# Designing a minibinder for a heme-binding protein from Alphaproteobacteria

Target sequence: MTLDEKPTILSLERAETMIAAGFRKGGELGLKPLSIAVLDAGGHLLAFGRQDGSSIMRPQIAIAKASGALGLGVSSRTIGEMAGERPSFIAALHRLSPQGLLPAAGGLLVADSEGRLLGAIGVTGDTSDNDELCALAGVAEAGFTTPG

Starting binder sequence: SEEERRRRLERLVREIRRILRQIRREIEEADLSEETREVMLENLDFNRDMMERLIRIFLEENDEDSVDNARTLRRLARIYRRRIRAQIRANLR

Modelled complex:
């Protein structure tokens, strides 16, 4: 068991790097204040950041985007596209819990360079497309990838 | 008919559950480090819990939308299986 010595769990340090890079990207794009959540592989909140001026509802939204991606195994954009094709699927997702899933862009799976799923990131605060750009920037800065 | 719809829904649910059991077996049997196996099983448990909660909703409602939604969930389970298999291959010791 010593051959795989480079553990690829999602550390707090890496999660904080993702959050900081996401905020930096938002600043570069001139976005409204963001909230960013990072979940581990089991769906537990590992790190969260809220910029000054982000609404009190943004923590729940950021977590819901990440949780949905992690639980369904695809980005929250893809969930939203599926939901647009099937309104009843959206209704079922809403029944899971008020904080369970949010089918809008800004939630991404987080994987290492070898494809190991480590967790998820969720961003909210501006348009869903811009939220996703910030999530992508965070994933890339921390040296991770995001499977589709 | 309502009875036919229920049979179709239950068949789809069985397929989804079969896929999830297959994924667990593959993670448990593959030659992975204990750390990698633990992370993958934690994610599988989260995914399975989410899918089972949706299954409960579909079975309770038992309408044509529920059948279509179960087909969507089956597609998601197959996507997840494909990702897990790639992940296993990338992490074999």
């Amino acid at each position: 068991m010593t051959l795989d010595e480079k553990p690829t769990i999602l550390s707090l340090e890496r999660a904080e790097t993702m959050i900081a890079a996401g905020f930096r990207k938002g600043g570069e794009l001139g976005l409204k204040p963001l909230s960013i959540a990072v979940l581990d592989a089991g769906g537990h909140l590992l790190a969260f950041g809220r910029q000054d001026g982000s609404s009190i509802m943004r923590p729940q939204i950021a977590i819901a985007k990440a949780s949905g991606a992690l639980g369904l195994g695809v980005s929250s954009r893809t969930i939203g596209e599926m939901a647009g094709e099937r309104p009843s699927f959206i209704a079922a997702l809403h029944r899971l819990s008020p904080q369970g899933l949010l089918p809008a862009a800004g939630g991404l799976l987080v994987a290492d360079s070898e494809g190991r799923l480590l967790g998820a990131i969720g961003v909210t605060g501006d348009t869903s497309d811009n939220d996703e750009l910030c999530a992508l920037a965070g994933v890339a800065e921390a040296g991770f990838t995001t499977p589709g | 008919s309502e009875e036919e719809r229920r049979r179709r829904l239950e068949r789809l649910v069985r397929e989804i559950r079969r896929i999830l059991r297959q994924i667990r077996r593959e993670i448990e049997e593959a030659d992975l480090s204990e750390e990698t196996r633990e992370v993958m099983l934690e994610n599988l448990d989260f995914n399975r819990d989410m899918m089972e909660r949706l299954i409960r909703i579909f079975l309770e409602e038992n309408d044509e939308d529920s059948v279509d939604n179960a087909r969507t969930l089956r597609r998601l389970a197959r996507i997840y299986r494909r990702r897990i298999r790639a992940q296993i291959r990338a992490n074999l010791r």

All structures here are computed rather than measured, and so are the outcomes, which come from comparing modelled interfaces.

## Round 1: L54N/R75M

The parent, meaning the best design so far, is the starting binder. Its L54, on helix 2, packs against target A92, L93 and L96, while R75, on helix 3, grazes target M82 and E85. What does L54N/R75M do?

Prediction: The variant is far less likely to bind, by the model, and the parent stays. No reliable pose emerges. A polar amide probably suits this hydrophobic patch poorly, though R75M may contribute.

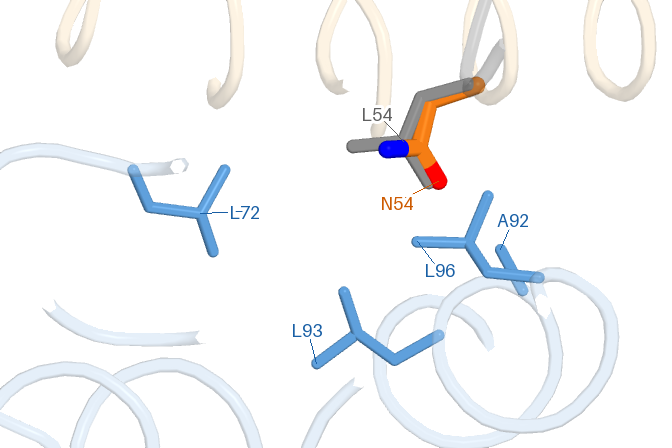
L54N overlaid on the parent's pose near target A92, L93 and L96, with the old side chain gray, the new one orange and target residues blue. The close-ups each come from a single predicted structure, whose polar contacts are dashed; a bond that most other predictions lack is treated as absent in the text.

## Round 2: M50F/T72H

Binder M50, on helix 2, touches target G71 and L101. T72, on helix 3, hydrogen-bonds to target R86 and contacts F89. How does M50F/T72H fare?

Prediction: The modelled interface improves, making this the new parent. F50 reaches target G71, L72, L93 and L96, while H72 keeps the hydrogen bond and packs against R86 and F89. An aromatic ring plausibly fills the space among the leucines better, but either replacement could be responsible.

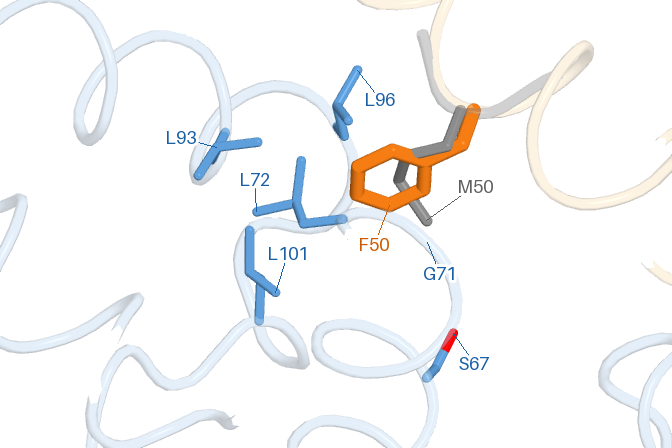
M50F beside target G71, L72, L93, L96 and L101.

## Round 3: T36S/N47Q

On binder helix 2, T36 brushes target T8 and R116, and N47 now only skims L70 and G71. What follows from T36S/N47Q?

Prediction: The modelled interaction gets stronger, and both replacements carry forward. S36 makes no lasting contact, but Q47 hydrogen-bonds to the backbone of target L70 and G71. Glutamine's extra reach is the likelier explanation, although it is not tested alone.

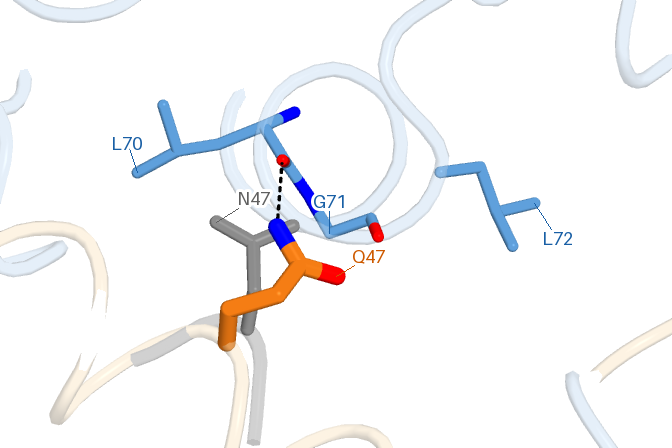
N47Q next to target L70, G71 and L72.

## Round 4: I57V

Binder I57, on helix 2, lies against target A92, R95 and L96. Does shortening it with I57V matter?

Prediction: The modelled interface is about as good as before, so the parent remains. V57 retains target A92 and R95 but loses L96, a contact that seems dispensable at this position.

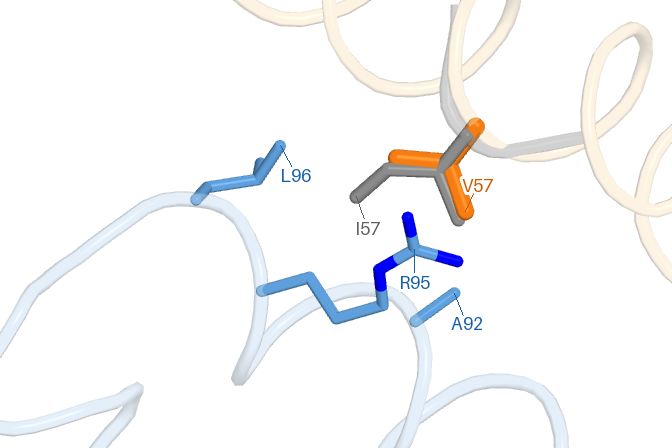
I57V with target A92, R95 and L96.

## Round 5: R53K/L54Q

Binder R53 contacts target L96 and hydrogen-bonds to its backbone. Neighbouring L54 sits on target A92, L93 and L96. What is the effect of R53K/L54Q?

Prediction: This variant is predicted to bind far worse and is dropped. The model cannot place it with confidence. As in round 1, an amide at 54 may be hard to bury, but lisine-for-arginine exchange also removes the guanidinium group at 53, so the cause stays open.

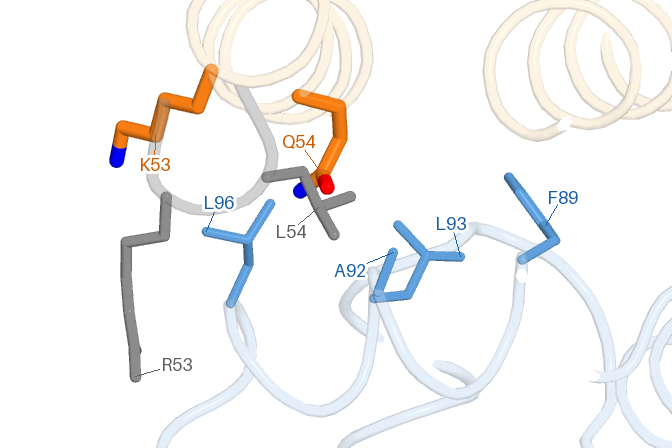
R53K/L54Q near target F89, A92, L93 and L96.

## Round 6: L20F/N43V

Binder L20, on helix 1, has no regular contact with the target. N43, on helix 2, touches target loop residue A41 and hydrogen-bonds to its backbone. What happens with L20F/N43V?

Prediction: The design is more likely to bind, by the model, and becomes the parent. V43 packs against target A41 and L117, with a hydrogen bond between its backbone and that of A41. Binder V39, M40 and E42 gain contacts, though Q47 loses its bond to target G71. Valine probably suits this nonpolar spot, but F20, still off the interface, could act indirectly.

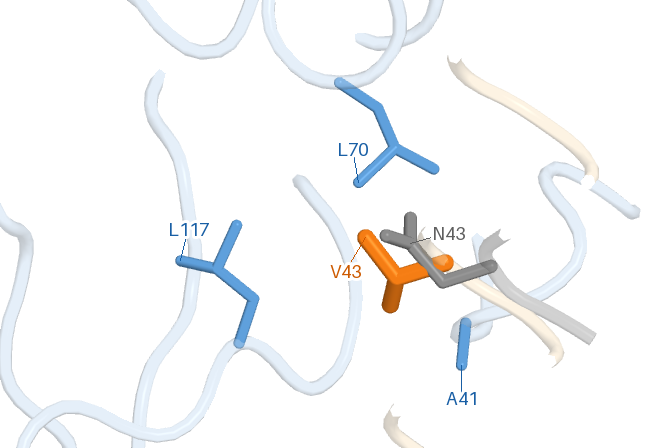
N43V among target A41, L70 and L117.

## Round 7: H72Q/R83H

On binder helix 3, H72 contacts target M82, R86 and F89 and hydrogen-bonds to R86. R83 bonds to the backbone of target G73. How does the interface respond to H72Q/R83H?

Prediction: The modelled interface deteriorates sharply, and the parent is kept. Q72 still touches target R86 and F89 but loses M82 and the hydrogen bond. H83 makes no consistent contact, probably being too short to reach G73, and binder E60 loses its salt bridge to target R95. Any of these losses could contribute.

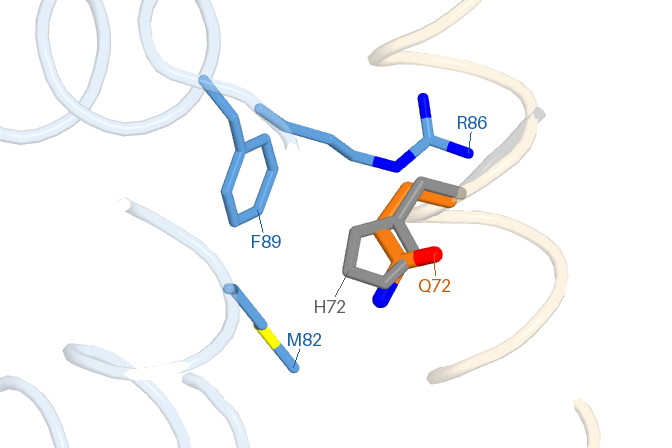
H72Q facing target M82, R86 and F89.

## Round 8: M51F/L54I

Binder M51, on helix 2, only grazes target G71, while L54 rests on A92, L93 and L96. Where does M51F/L54I lead?

Prediction: The modelled interaction gets weaker, so neither replacement is kept. F51 reaches target L72, but I54 loses A92. Binder F50 also loses target L93, and binder H72 loses M82. Isoleucine's branching or the added ring may disturb the fit, suggesting that shape matters alongside hydrophobicity.

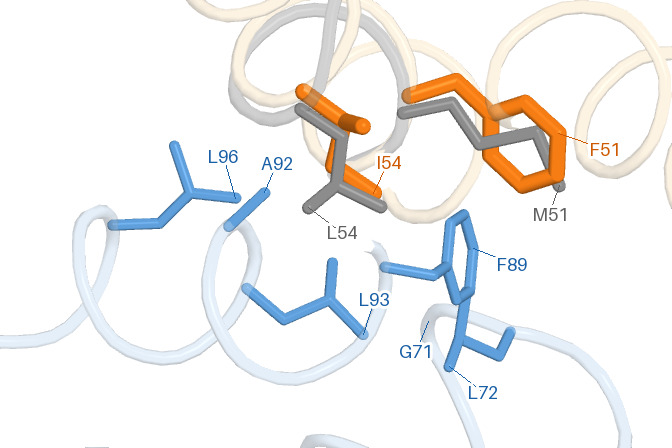
M51F/L54I with target G71, L72, A92, L93 and L96.

## Round 9: Y80I

Binder Y80, on helix 3, makes marginal contact with target L117. What comes of Y80I?

Prediction: The variant is predicted to bind better and takes over as parent. I80 only brushes target G71 and L72, which hardly explains the gain. However, binder L76 regains its packing against target L72, so the smaller side chain may let its neighbours settle closer.

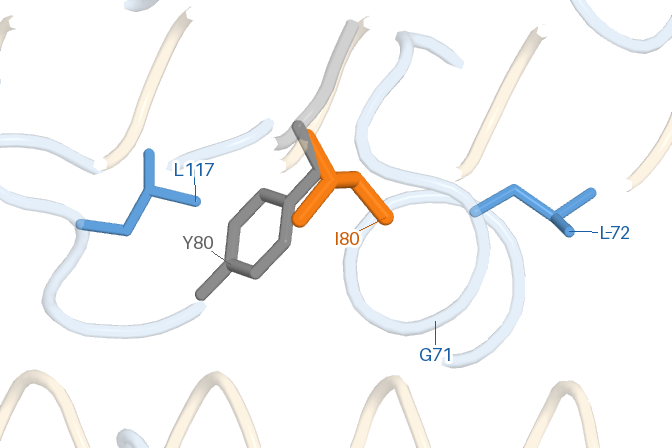
Y80I near target G71, L72 and L117.

## Round 10: H72S/R75Q

Binder H72 packs against target M82, R86 and F89, and binder R75 lies near the similarly charged R86. What does H72S/R75Q change?

Prediction: The modelled interaction is essentially unchanged, and the parent stands. S72 trades the packing for a hydrogen bond to target R86, while Q75 has no persistent contact. Relief of charge repulsion may offset the lost packing. Since histidine is replaceable here, R83H becomes the stronger suspect in round 7.

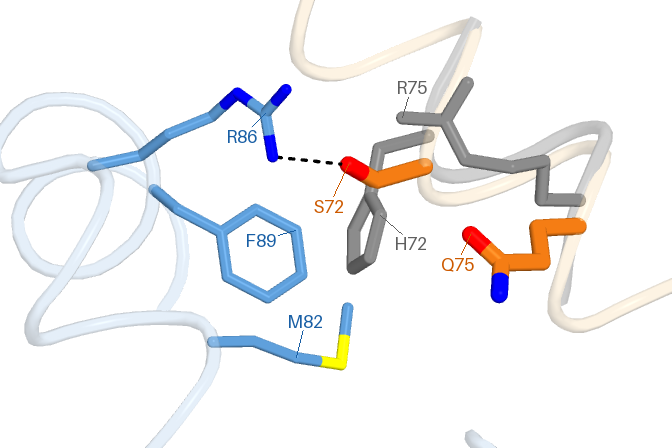
H72S/R75Q beside target M82, R86 and F89.

## Round 11: L73V/L76F

On binder helix 3, L73 touches target F89, and L76 touches L72 and M82. How does L73V/L76F compare?

Prediction: By the model, binding is about as likely as before, and the parent is retained. F76 adds target V74 and F89, while V73 all but loses F89. Binder F50 and H72 each give up a contact as others form nearby, so gains and losses may cancel.

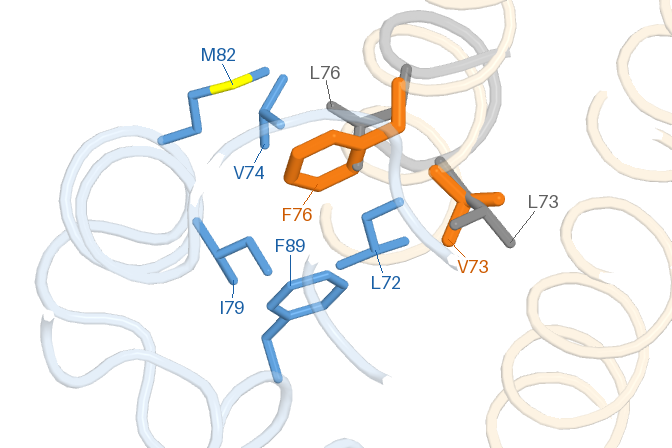
L73V/L76F against target L72, V74, M82 and F89.

## Round 12: Q47L/R53K

Binder Q47 hydrogen-bonds to the backbone of target L70 and packs on G71. R53 leans against target L96. What results from Q47L/R53K?

Prediction: Binding becomes much less likely, by the model, and the variant is set aside. It has no dependable pose. Leucine's side chain cannot supply the hydrogen bond, which may explain this, but R53K also features in round 5 and could be harmful itself.

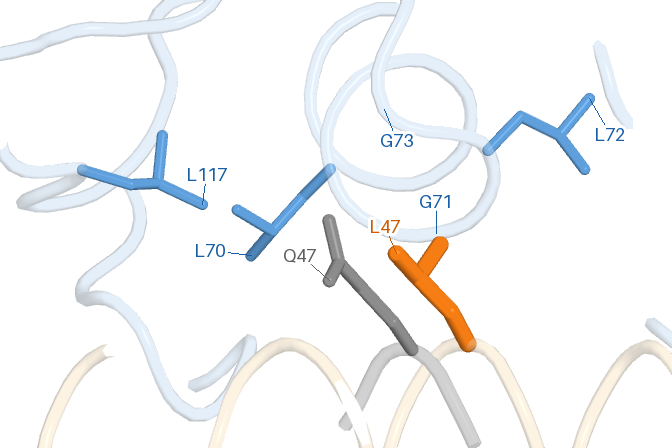
Q47L alongside target L70, G71, L72 and G73.

## Round 13: F50D/L76A

Binder F50 spans target G68, G71, L72, L93 and L96, and L76 contacts L72 and M82. How does the design respond to F50D/L76A?

Prediction: The modelled interaction gets much weaker, leaving the parent in place. D50 keeps only target G71, and A76 scarcely reaches L72. Both replacements remove hydrophobic packing, and aspartate brings a charge near leucines, which probably adds to the cost.

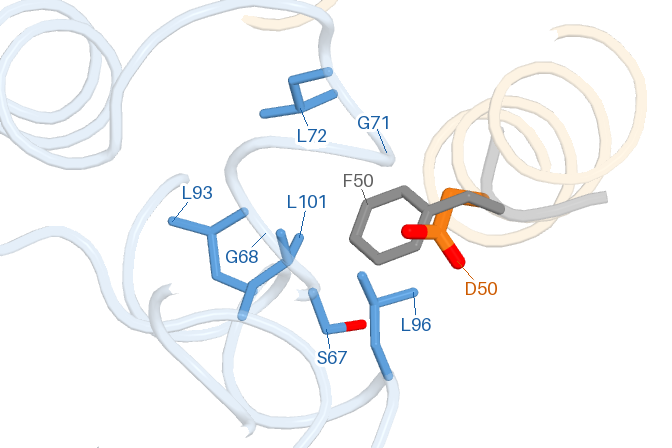
F50D among target G68, G71, L72, L93 and L96.

## Round 14: F46S/D68N

Binder F46, on helix 2, covers target G42, G43, L70 and G71. D68, on helix 3, lightly touches target R86. What does F46S/D68N bring?

Prediction: The design is predicted to bind far worse and is not carried forward. S46 retains only target G42, and N68 has no stable contact. Glycines leave backbone exposed for a flat ring to lie on, so losing phenylalanine is the likelier cause, though losing a negative charge near R86 may also matter.

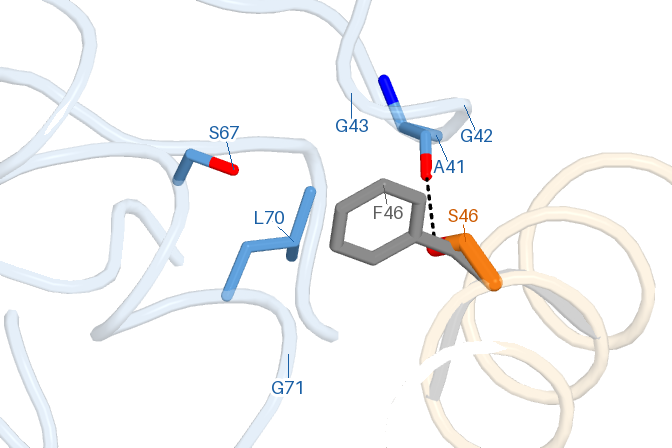
F46S over target G42, G43, L70 and G71.

## Round 15: E35I

Binder E35, on helix 2, skims target T8, I9 and R116. Does E35I make a difference?

Prediction: The modelled interface holds roughly steady, and the parent continues. I35 only grazes target I9 and R116. This position seems too peripheral for its chemistry to count for much.

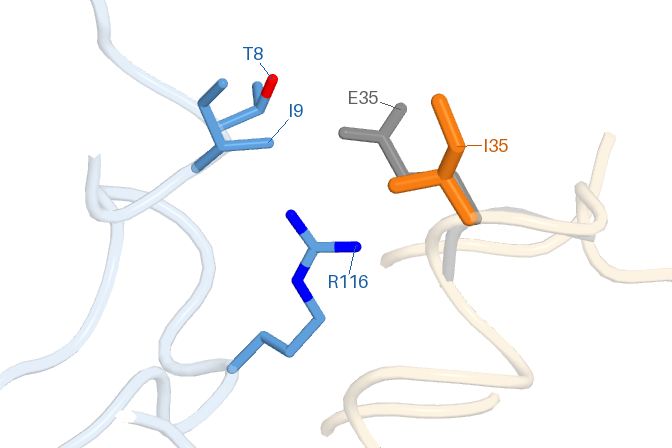
E35I near target T8, I9 and R116.

## Round 16: V43N/Q47V

Binder V43 packs against target A41 and L117, while Q47 contacts G71 and bonds to the L70 backbone. What is the outcome of V43N/Q47V?

Prediction: The modelled interface deteriorates severely, so the parent is kept. No trustworthy pose is found. Earlier parents dock with N43, which points toward Q47V. As in round 12, a nonpolar side chain at 47 cannot hydrogen-bond to the target backbone, though neither round isolates that effect.

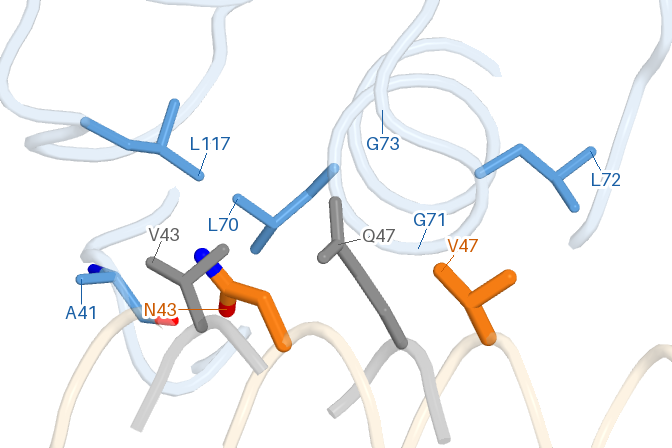
V43N/Q47V with target A41, L70, G71 and L117.

## Round 17: S36Q/I80V

In the current parent, binder S36 hydrogen-bonds to target R116, and I80 brushes G71 and L72. How does S36Q/I80V perform?

Prediction: The variant is predicted to bind about equally well and is not adopted. Q36 packs against target R116 in place of the hydrogen bond, and V80 makes no regular contact. Neither position appears to depend on these particular contacts.

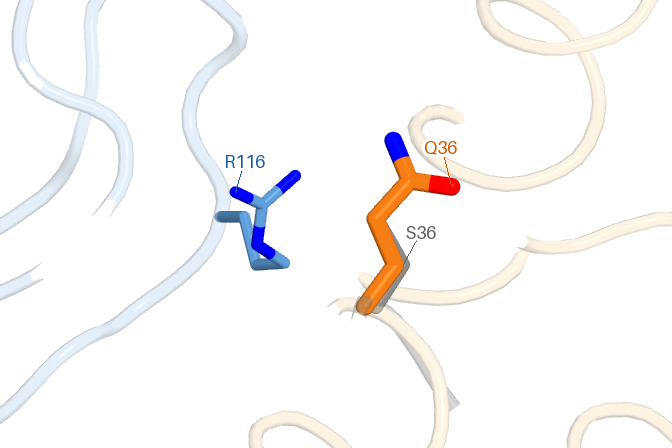
S36Q next to target R116.

## The final design

The best design comes from round 9 and carries L20F/T36S/N43V/N47Q/M50F/T72H/Y80I. It is predicted to bind far better than the starting binder, with a confidently modelled interface.

Final binder sequence: SEEERRRRLERLVREIRRIFRQIRREIEEADLSEESREVMLEVLDFQRDFMERLIRIFLEENDEDSVDNARHLRRLARIIRRRIRAQIRANLR

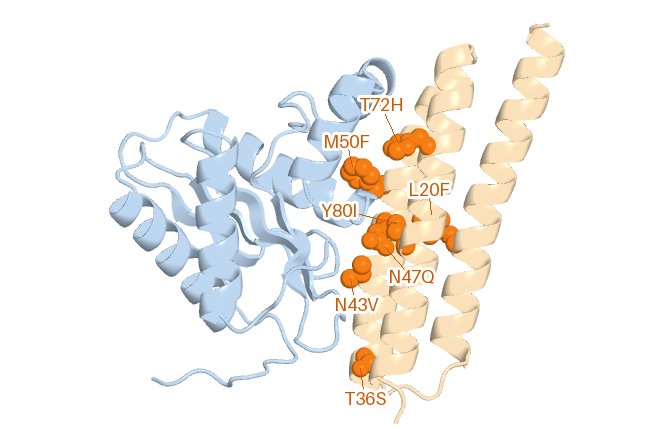
The final complex, with the target pale blue, the binder pale orange and side chains that differ from the start as orange spheres.

## What this target wants from a binder

The predictions favor a hydrophobic face on binder helix 2: F46 over target G42, G43, L70 and G71, F50 among L72, L93 and L96, and L54 against A92, L93 and L96. V43 extends this face toward target A41 and L117, and L76 on helix 3 adds packing against L72 and M82.

They also favor binder side chains that reach the target backbone, Q47 to L70 and R83 to G73. Binder E60 and E61 pair with target R95, although neither is varied. At binder position 80, a compact aliphatic residue is preferred to tyrosine, while positions 35, 36 and 57 tolerate some change.

The models argue against small or polar residues at binder positions 46, 50 and 54, nonpolar residues at 47, and giving up R53 or R83. These cautions all come from paired replacements, so each individual effect remains an inference.